The target is a thioredoxin family protein from Rhodospirillales, and the sequence used here may be just one domain of it. The binder is a nanobody (VHH) of 114 residues. Structures and binding outcomes alike come from a structure prediction model, and none is measured in an assay.

Target sequence: GGGSAAGSQAAPRAAPASSAPAGAAETTPWEPYSRQKFEALRAEGRPVFLNFTAAWCITCLVNEQVALNRPDVAAAFRTGDVTYLKGDWTNQDAEITAKLEEFGRSGVPLYVFYPAGRDSQPVVLPQLLTVDIVLGGIGAG

Starting nanobody: DVQLQESGGGLVQAGGSLRLSCAASGSIRRFFVMGWWRQAPGKEREFVARILRNGDILLADSVKGRFTISIDSAENTLALQMNRLKPEDTAVYYCFAATSVIYWGQGTQVTVSS

Computed backbone of the complex, before any changes:
Amino acid sequence: GGGSAAGSQAAPRAAPASSAPAGAAETTPWEPYSRQKFEALRAEGRPVFLNFTAAWCITCLVNEQVALNRPDVAAAFRTGDVTYLKGDWTNQDAEITAKLEEFGRSGVPLYVFYPAGRDSQPVVLPQLLTVDIVLGGIGAG
Amino acid sequence: DVQLQESGGGLVQAGGSLRLSCAASGSIRRFFVMGWWRQAPGKEREFVARILRNGDILLADSVKGRFTISIDSAENTLALQMNRLKPEDTAVYYCFAATSVIYWGQGTQVTVSS
Repeated sequence: GGGSAAGSQAAPRAAPASSAPAGAAETTPWEPYSRQKFEALRAEGRPVFLNFTAAWCITCLVNEQVALNRPDVAAAFRTGDVTYLKGDWTNQDAEITAKLEEFGRSGVPLYVFYPAGRDSQPVVLPQLLTVDIVLGGIGAG
Repeated sequence: DVQLQESGGGLVQAGGSLRLSCAASGSIRRFFVMGWWRQAPGKEREFVARILRNGDILLADSVKGRFTISIDSAENTLALQMNRLKPEDTAVYYCFAATSVIYWGQGTQVTVSS
């Protein structure tokens, strides 16, 4: 039985609905990699973060869990207007294979940041990521 | 420290079945991914299967339809059910599990005779 405050029985005010669990990971928004999309962004001088991955790549899954999908990284990509392109190499797509070879790689993971500017030089990040490594790799240092 | 121990390997005739188990020290729920790789003599390690904490499963094309991966939270184990085994499935099978670090078991031998 409900008690009455202020002299009448009133419908209880619903508690605020926010109940996000502590520590829930937020997916960092991304777009699929294609050579055409990448080249267009480069021509526009837009900053671009490339993540080449595969469903069978356990190191890639760890890096997404502990770094790329963390809220700090998502916020940094938003603040820096960074376009995040994810290349799925699960079936060894030819365009992705060609891009890996450009960096001397025959497998995944590969993480490359292109700062703003049409002629900017790419920054290749380590194969083992932390939040600090990603933020440092894309930051204004 | 994490310890993973495989069991259930052995010798089986082609067409037969085996069930591999991987026991983990501590709670298996702490891993966001677990799975199996294998290595045949003279060959590089080959991905077999993995399962994510959210239940998403991936199997290598070579084992789809024949192998099933599952987690038994009550037994705190990862399992690989291997059916319709072929001689080319002969390998040492390694369990793995990951947090921020990837942990590997010592391996269990599976030998499939023709």

Residues are numbered sequentially along each chain, not by an antibody scheme. The site on the target is largely hydrophobic, with Ile58, Thr59, Leu61, Val62, Gln65 and Val66 in helices and Ala55, Trp56 and Thr90 in loops.

In the starting design, the binder's Phe32 (CDR1) lies against target Leu61, Val62 and Gln65, and its framework Phe47 rests on target Trp56. In CDR2, Arg50 hydrogen-bonds to the backbone of target Ala55, while Leu58 covers target Ala55 and Trp56. From CDR3, Phe96 and Ile102 both meet target Ile58.

Each trial mutates the best design so far, called the reference, and is compared with it. The starting design is the first reference.

## Trial 1: F32L

The predicted outcome of F32L, in CDR1, is a large loss in engagement of the target. The binder's Phe32 spans target Leu61, Val62 and Gln65, whereas Leu32 reaches only Gln65, and the pose shifts. The likely cost is that the smaller side chain gives up a hydrophobic patch without another residue taking it over. The reference keeps Phe32.

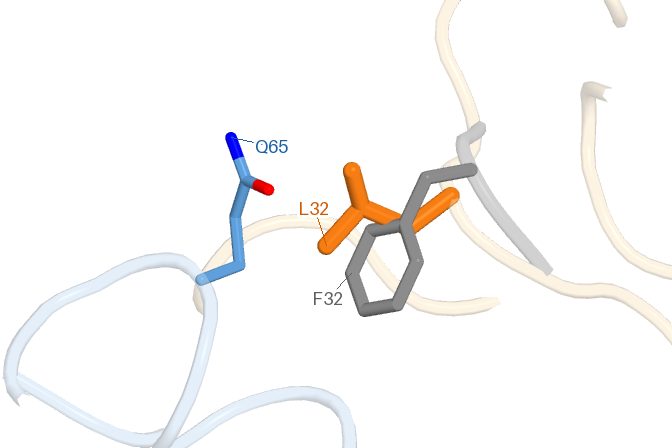
F32L beside target Gln65, with the old binder laid onto the new pose; in the close-ups the old side chain is gray, the new one orange and the target's residues blue. Only one of the repeated predictions is pictured each time, with dashes for its possible hydrogen bonds; the text follows the consensus of the predictions, so the two can differ.

## Trial 2: R29S and S100A

With R29S in CDR1 and S100A in CDR3, the predicted affinity stays about where it was. Binder position 29 has no lasting contact with the target as either arginine or serine. At binder position 100, alanine only grazes target Val62 and Val66, as serine does. The pose moves, but neither position gives up or adds much packing, which fits the flat result. Neither mutation is kept.

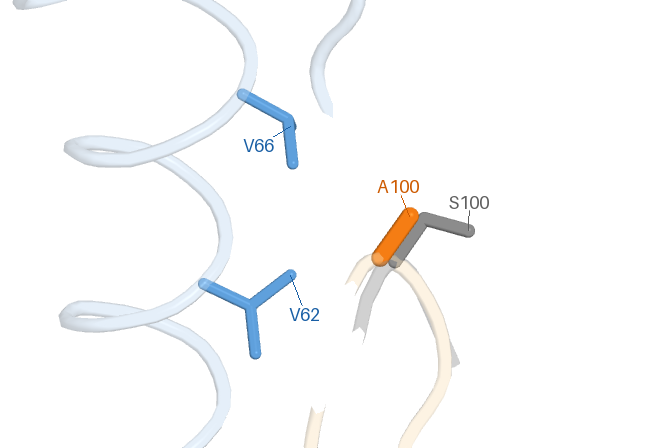
S100A shown with target Val62 and Val66.

## Trial 3: L58Y

The L58Y variant, changed in CDR2, is predicted to bind the target better. The binder's Leu58 contacts target Ala55 and Trp56. In a shifted pose, Tyr58 holds on to both and also reaches target Gln9 and Thr90. A broad ring with a hydroxyl at its tip plausibly suits this mixed surface, since it can cover nonpolar groups while tolerating polar neighbours. This variant becomes the reference.

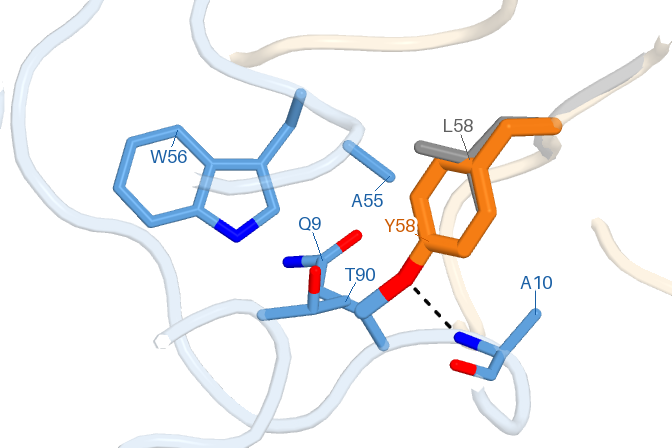
L58Y with target Gln9, Ala10, Ala55, Trp56 and Thr90, the old binder laid onto the new pose.

## Trial 4: Y58H and I102S

For Y58H in CDR2 together with I102S in CDR3, the computed outcome is a large loss. In the reference, the binder's Tyr58 covers the target loops around Ala55 and Thr90, and its Ile102 sits against target Ile58 and Val62. The variant cannot be placed reliably on the target, so there are no new contacts to read. Both replacements are smaller and more polar, and either could erode the packing. The reference is unchanged.

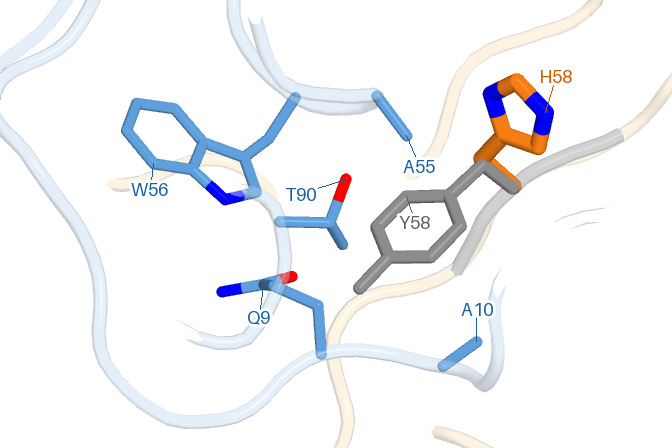
Y58H with target Gln9, Ala10, Ala55, Trp56 and Thr90, the variant laid onto the earlier design's pose.

## Trial 5: D56G and I102L

With D56G in CDR2 and I102L in CDR3, the modelled affinity falls. Binder position 56 makes no stable contact before or after. The binder's Leu102 still meets target Ile58 but loses the contact that Ile102 has with target Val62, and the pose shifts. Leucine branches farther from the backbone than isoleucine and may fit less well here, though glycine could also loosen CDR2. Both mutations are dropped.

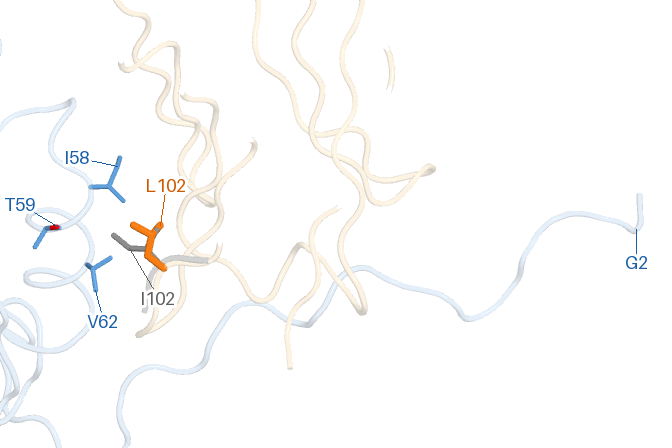
I102L with target Gly2, Ile58, Thr59 and Val62.

## Trial 6: D56A and I102V

The variant carrying D56A and I102V is expected to bind the target worse. The binder's Ala56 has no persistent contact either. Its Val102, a carbon shorter than isoleucine, keeps target Ile58 and misses target Val62 as the pose moves. The repeated pattern suggests that isoleucine's shape matters here. However, this trial and the previous one both remove the binder's Asp56, so an indirect role for that residue remains possible. The reference stands.

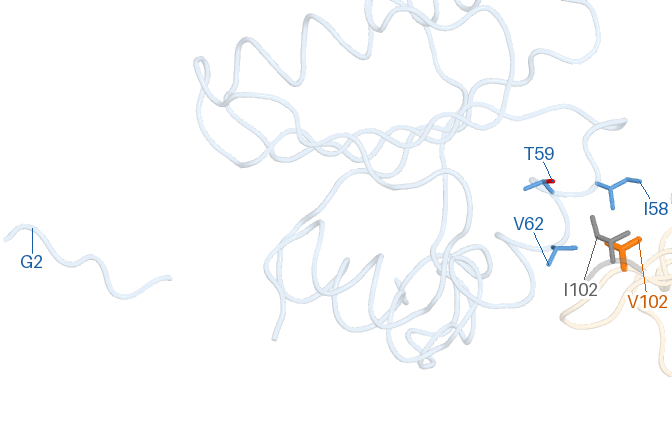
I102V with target Gly2, Ile58, Thr59 and Val62.

## Trial 7: S100L

The predicted outcome of S100L, in CDR3, is essentially no change in engagement. Where the binder's Ser100 only brushes target Val62 and Val66, Leu100 packs properly against Val66, a natural hydrophobic pairing.

The pose shifts and other contacts are redistributed. The binder's Arg50 and Leu52 pick up target Leu61, and its Phe32 trades target Leu61 for Val66. The binder's Tyr58 comes off target Trp56. These gains and losses appear to cancel, and the reference keeps Ser100.

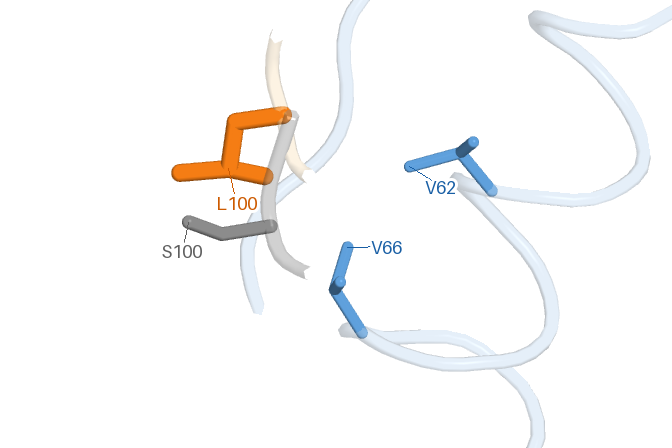
S100L with target Val62 and Val66.

## Trial 8: Y58D

With Y58D, the predicted affinity falls sharply. The binder's Tyr58 lies across target Gln9, Ala55, Trp56 and Thr90, while the Asp58 variant has no dependable pose. Aspartate is short and charged, so it probably cannot replace the ring's surface and would be costly to shield from water. Because this is a lone mutation, the loss can be assigned to position 58. Tyrosine stays.

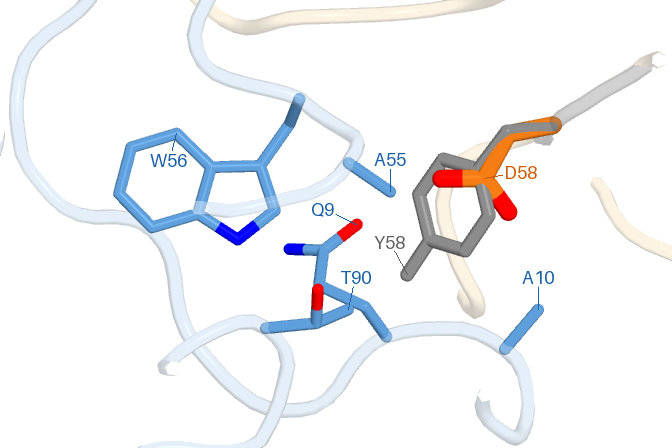
Y58D with target Gln9, Ala10, Ala55, Trp56 and Thr90, the variant laid onto the earlier design's pose.

## Trial 9: R50L and T99V

The variant with R50L in CDR2 and T99V in CDR3 is predicted to bind far worse. In the reference, the binder's Arg50 hydrogen-bonds to the backbone of target Ala55, and its Thr99 is only in glancing contact with target Val62 and Val66. The variant yields no trustworthy pose. A leucine side chain cannot make that hydrogen bond, which makes R50L the likelier cause, although the trial does not separate the mutations. Neither is carried forward.

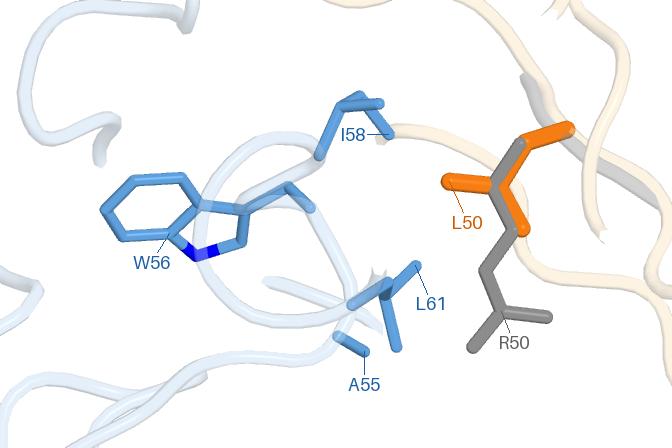
R50L with target Ala55, Trp56, Ile58 and Leu61, the variant laid onto the earlier design's pose.

## Trial 10: F32W

The modelled outcome of F32W for engagement of the target is a loss. The binder's Trp32 touches target Leu61, Val62 and Gln65, just as Phe32 does, so the contacts do not explain the result. The pose shifts, and the bulkier indole may be harder to accommodate against the helix. The reference retains phenylalanine.

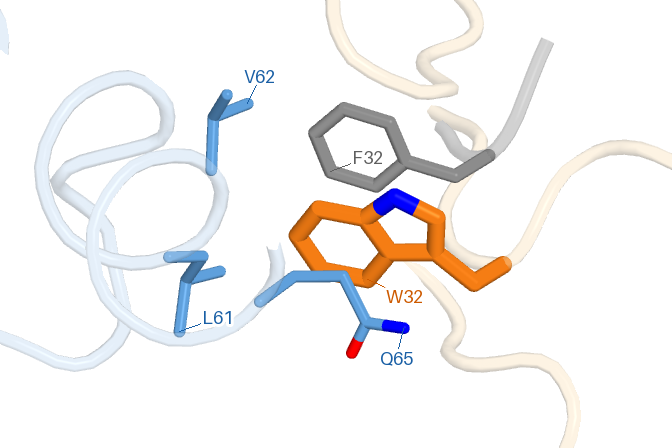
F32W with target Leu61, Val62 and Gln65.

## Trial 11: R50V and Y58I

With R50V and Y58I, both in CDR2, the computed affinity drops steeply. The pair removes the binder's side-chain hydrogen bond to the backbone of target Ala55, along with the ring that covers the neighbouring loops. No reliable pose emerges. Added aliphatic character does not appear to replace those features, though the share of each mutation is unknown. Both are discarded.

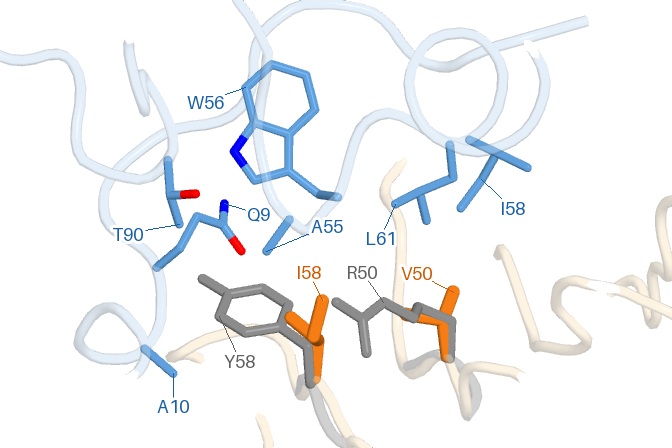
Y58I and R50V with target Gln9, Ala10, Ala55, Trp56, Ile58, Leu61 and Thr90, the variant laid onto the earlier design's pose.

## Trial 12: F32E

The F32E variant is expected to bind the target far worse. The binder's Phe32 rests on target Leu61, Val62 and Gln65, and with glutamate in its place the complex has no well-defined arrangement. A carboxylate facing leucine and valine would lose water without gaining a charged partner, which is a plausible reason for the result. The reference does not change.

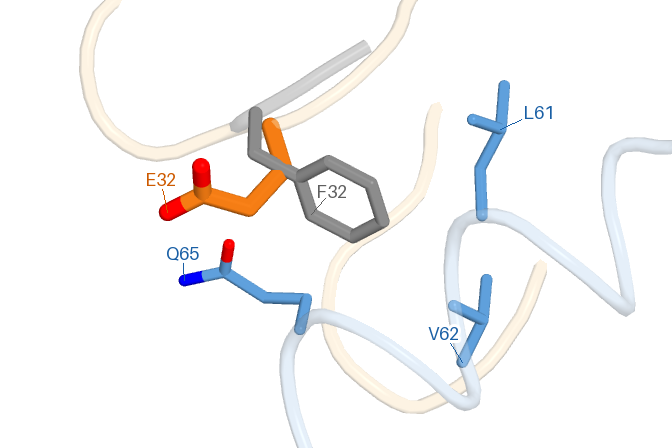
F32E with target Leu61, Val62 and Gln65, the variant laid onto the earlier design's pose.

## Trial 13: Y58P and L59Y

For Y58P with L59Y, both in CDR2, the predicted outcome is a loss. The binder's Pro58 retains target Ala55 but gives up Gln9, Trp56 and Thr90. Binder position 59 has no consistent contact as leucine or tyrosine, so a ring placed next door does not take over the job.

In the shifted pose, the binder's Arg50 gains target Leu61 and its framework Trp104 gains target Ile58. These additions seem insufficient to offset the lost coverage, and proline may also constrain the backbone. The pair is not kept.

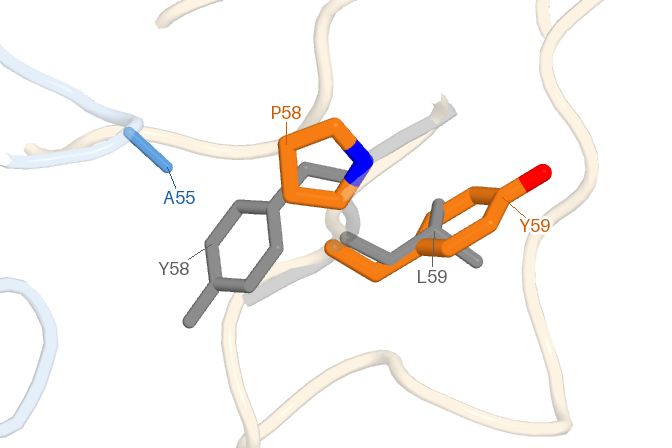
Y58P and L59Y with target Ala55, the old binder laid onto the new pose.

## Trial 14: F32L and S100L

With F32L in CDR1 and S100L in CDR3, the predicted affinity rises. The binder's Leu32 leaves target Leu61 but packs against Val62 and Gln65, and its backbone hydrogen-bonds to Gln65. The binder's Leu100 settles on target Val66, which serine only skims. As the pose shifts, the binder's Arg50 and Leu52 take over target Leu61, its Trp104 gains target Ile58, and its Tyr58 loses target Trp56.

Neither mutation helps when tried separately. F32L is a large predicted loss in the starting design, which also lacks Tyr58, and S100L is about neutral in trial 7. This variant differs from that of trial 7 only by F32L, so the value of Leu32 seems to depend on its surroundings. One reading is that, once other residues cover target Leu61, a smaller side chain lets CDR1 settle against Gln65. This variant becomes the reference.

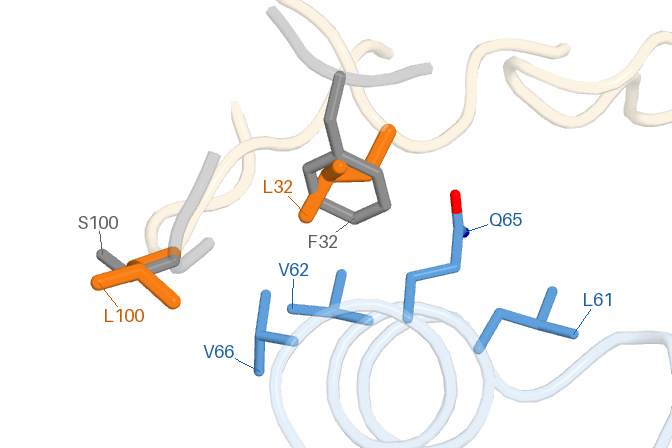
F32L and S100L with target Leu61, Val62, Gln65 and Val66.

## Trial 15: D56H and Y58N

The variant with D56H and Y58N, both in CDR2, is predicted to bind far worse. In the current reference, the binder's Asp56 has no regular contact, while its Tyr58 lies on target Ala55 and Thr90. The variant has no credible pose. Losing the ring to a small polar residue would echo Y58D, although a contribution from D56H cannot be excluded. The reference stays.

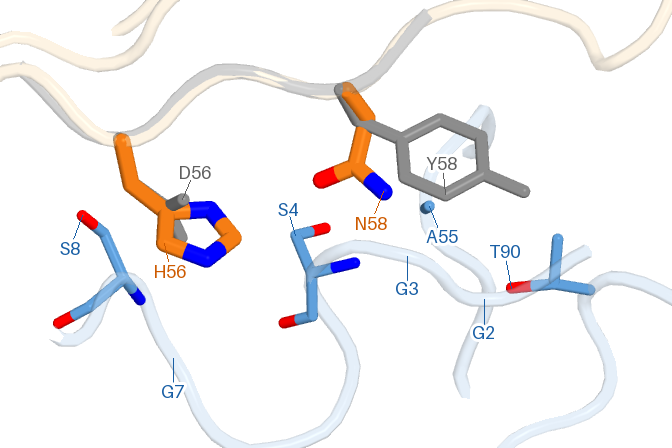
Y58N and D56H with target Gly2, Gly3, Ser4, Gly7, Ser8, Ala55 and Thr90, the variant laid onto the earlier design's pose.

## Trial 16: Y58R and I102R

The computed outcome of Y58R in CDR2 with I102R in CDR3 is a large loss. The binder's Arg58 keeps target Ala55, forms a salt bridge with target Asp88, and hydrogen-bonds to target Thr90 where tyrosine packs against it. The binder's Arg102 stays on target Ile58 and adds a hydrogen bond to target Thr59. Elsewhere, the binder's Trp37 gains target Trp56, its Phe47 gains target Ala55, and its Asp61 hydrogen-bonds to target Asn91.

Against these gains, the binder's Arg50 loses its hydrogen bond to the backbone of target Ala55, and its Leu100 leaves target Val66. The new polar contacts may not repay those losses and the cost of partly burying charged groups. Neither mutation is adopted.

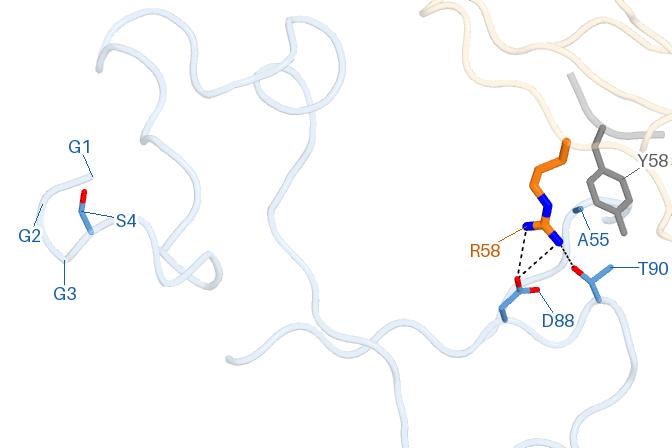
Y58R with target Gly1, Gly2, Gly3, Ser4, Ala55, Asp88 and Thr90.

## The resulting design

The best design overall comes from trial 14 and carries F32L, L58Y and S100L. It is predicted to bind far better than the starting nanobody, and its interface is modelled with confidence.

Final nanobody: DVQLQESGGGLVQAGGSLRLSCAASGSIRRFLVMGWWRQAPGKEREFVARILRNGDIYLADSVKGRFTISIDSAENTLALQMNRLKPEDTAVYYCFAATLVIYWGQGTQVTVSS

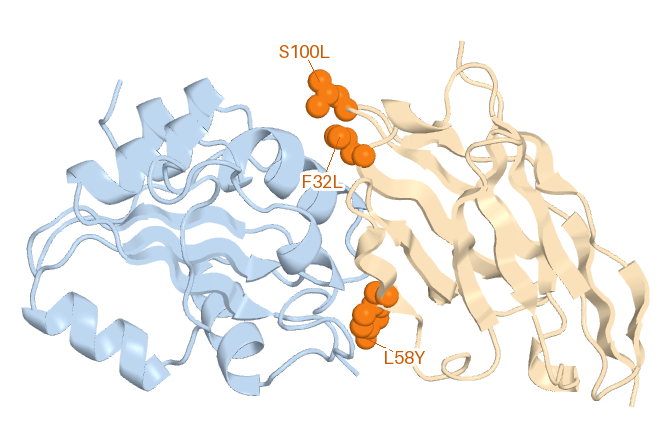
The whole final complex, with the target in pale blue, the binder in pale orange and the side chains that differ from the start as orange spheres.

## What this target wants from a binder

The predictions favor well-fitted hydrophobic packing along the target's helical surface. The binder's Phe96, Ile102 and Trp104 gather around target Ile58, and its Arg50 and Leu52 cover target Leu61. The binder's Leu32 meets target Val62 and Gln65, with a backbone hydrogen bond to the latter, and its Leu100 meets target Val66. These two leucines are favored as a pair, in a design that already has Tyr58.

At the target's loops, the predictions favor tyrosine at binder position 58, over Ala55 and Thr90, and arginine at binder position 50, bonded to the backbone of Ala55. The binder's Phe47 covers target Trp56, but like Leu52, Phe96 and Trp104 it is never varied. The support for Arg50 and Ile102 is qualified, because each is replaced only alongside another mutation.

The predictions disfavor glutamate or tryptophan at binder position 32 and aspartate at position 58. Every other variant that gives up Tyr58, Arg50 or Ile102 also fares worse, including one that gains a salt bridge and new hydrogen bonds.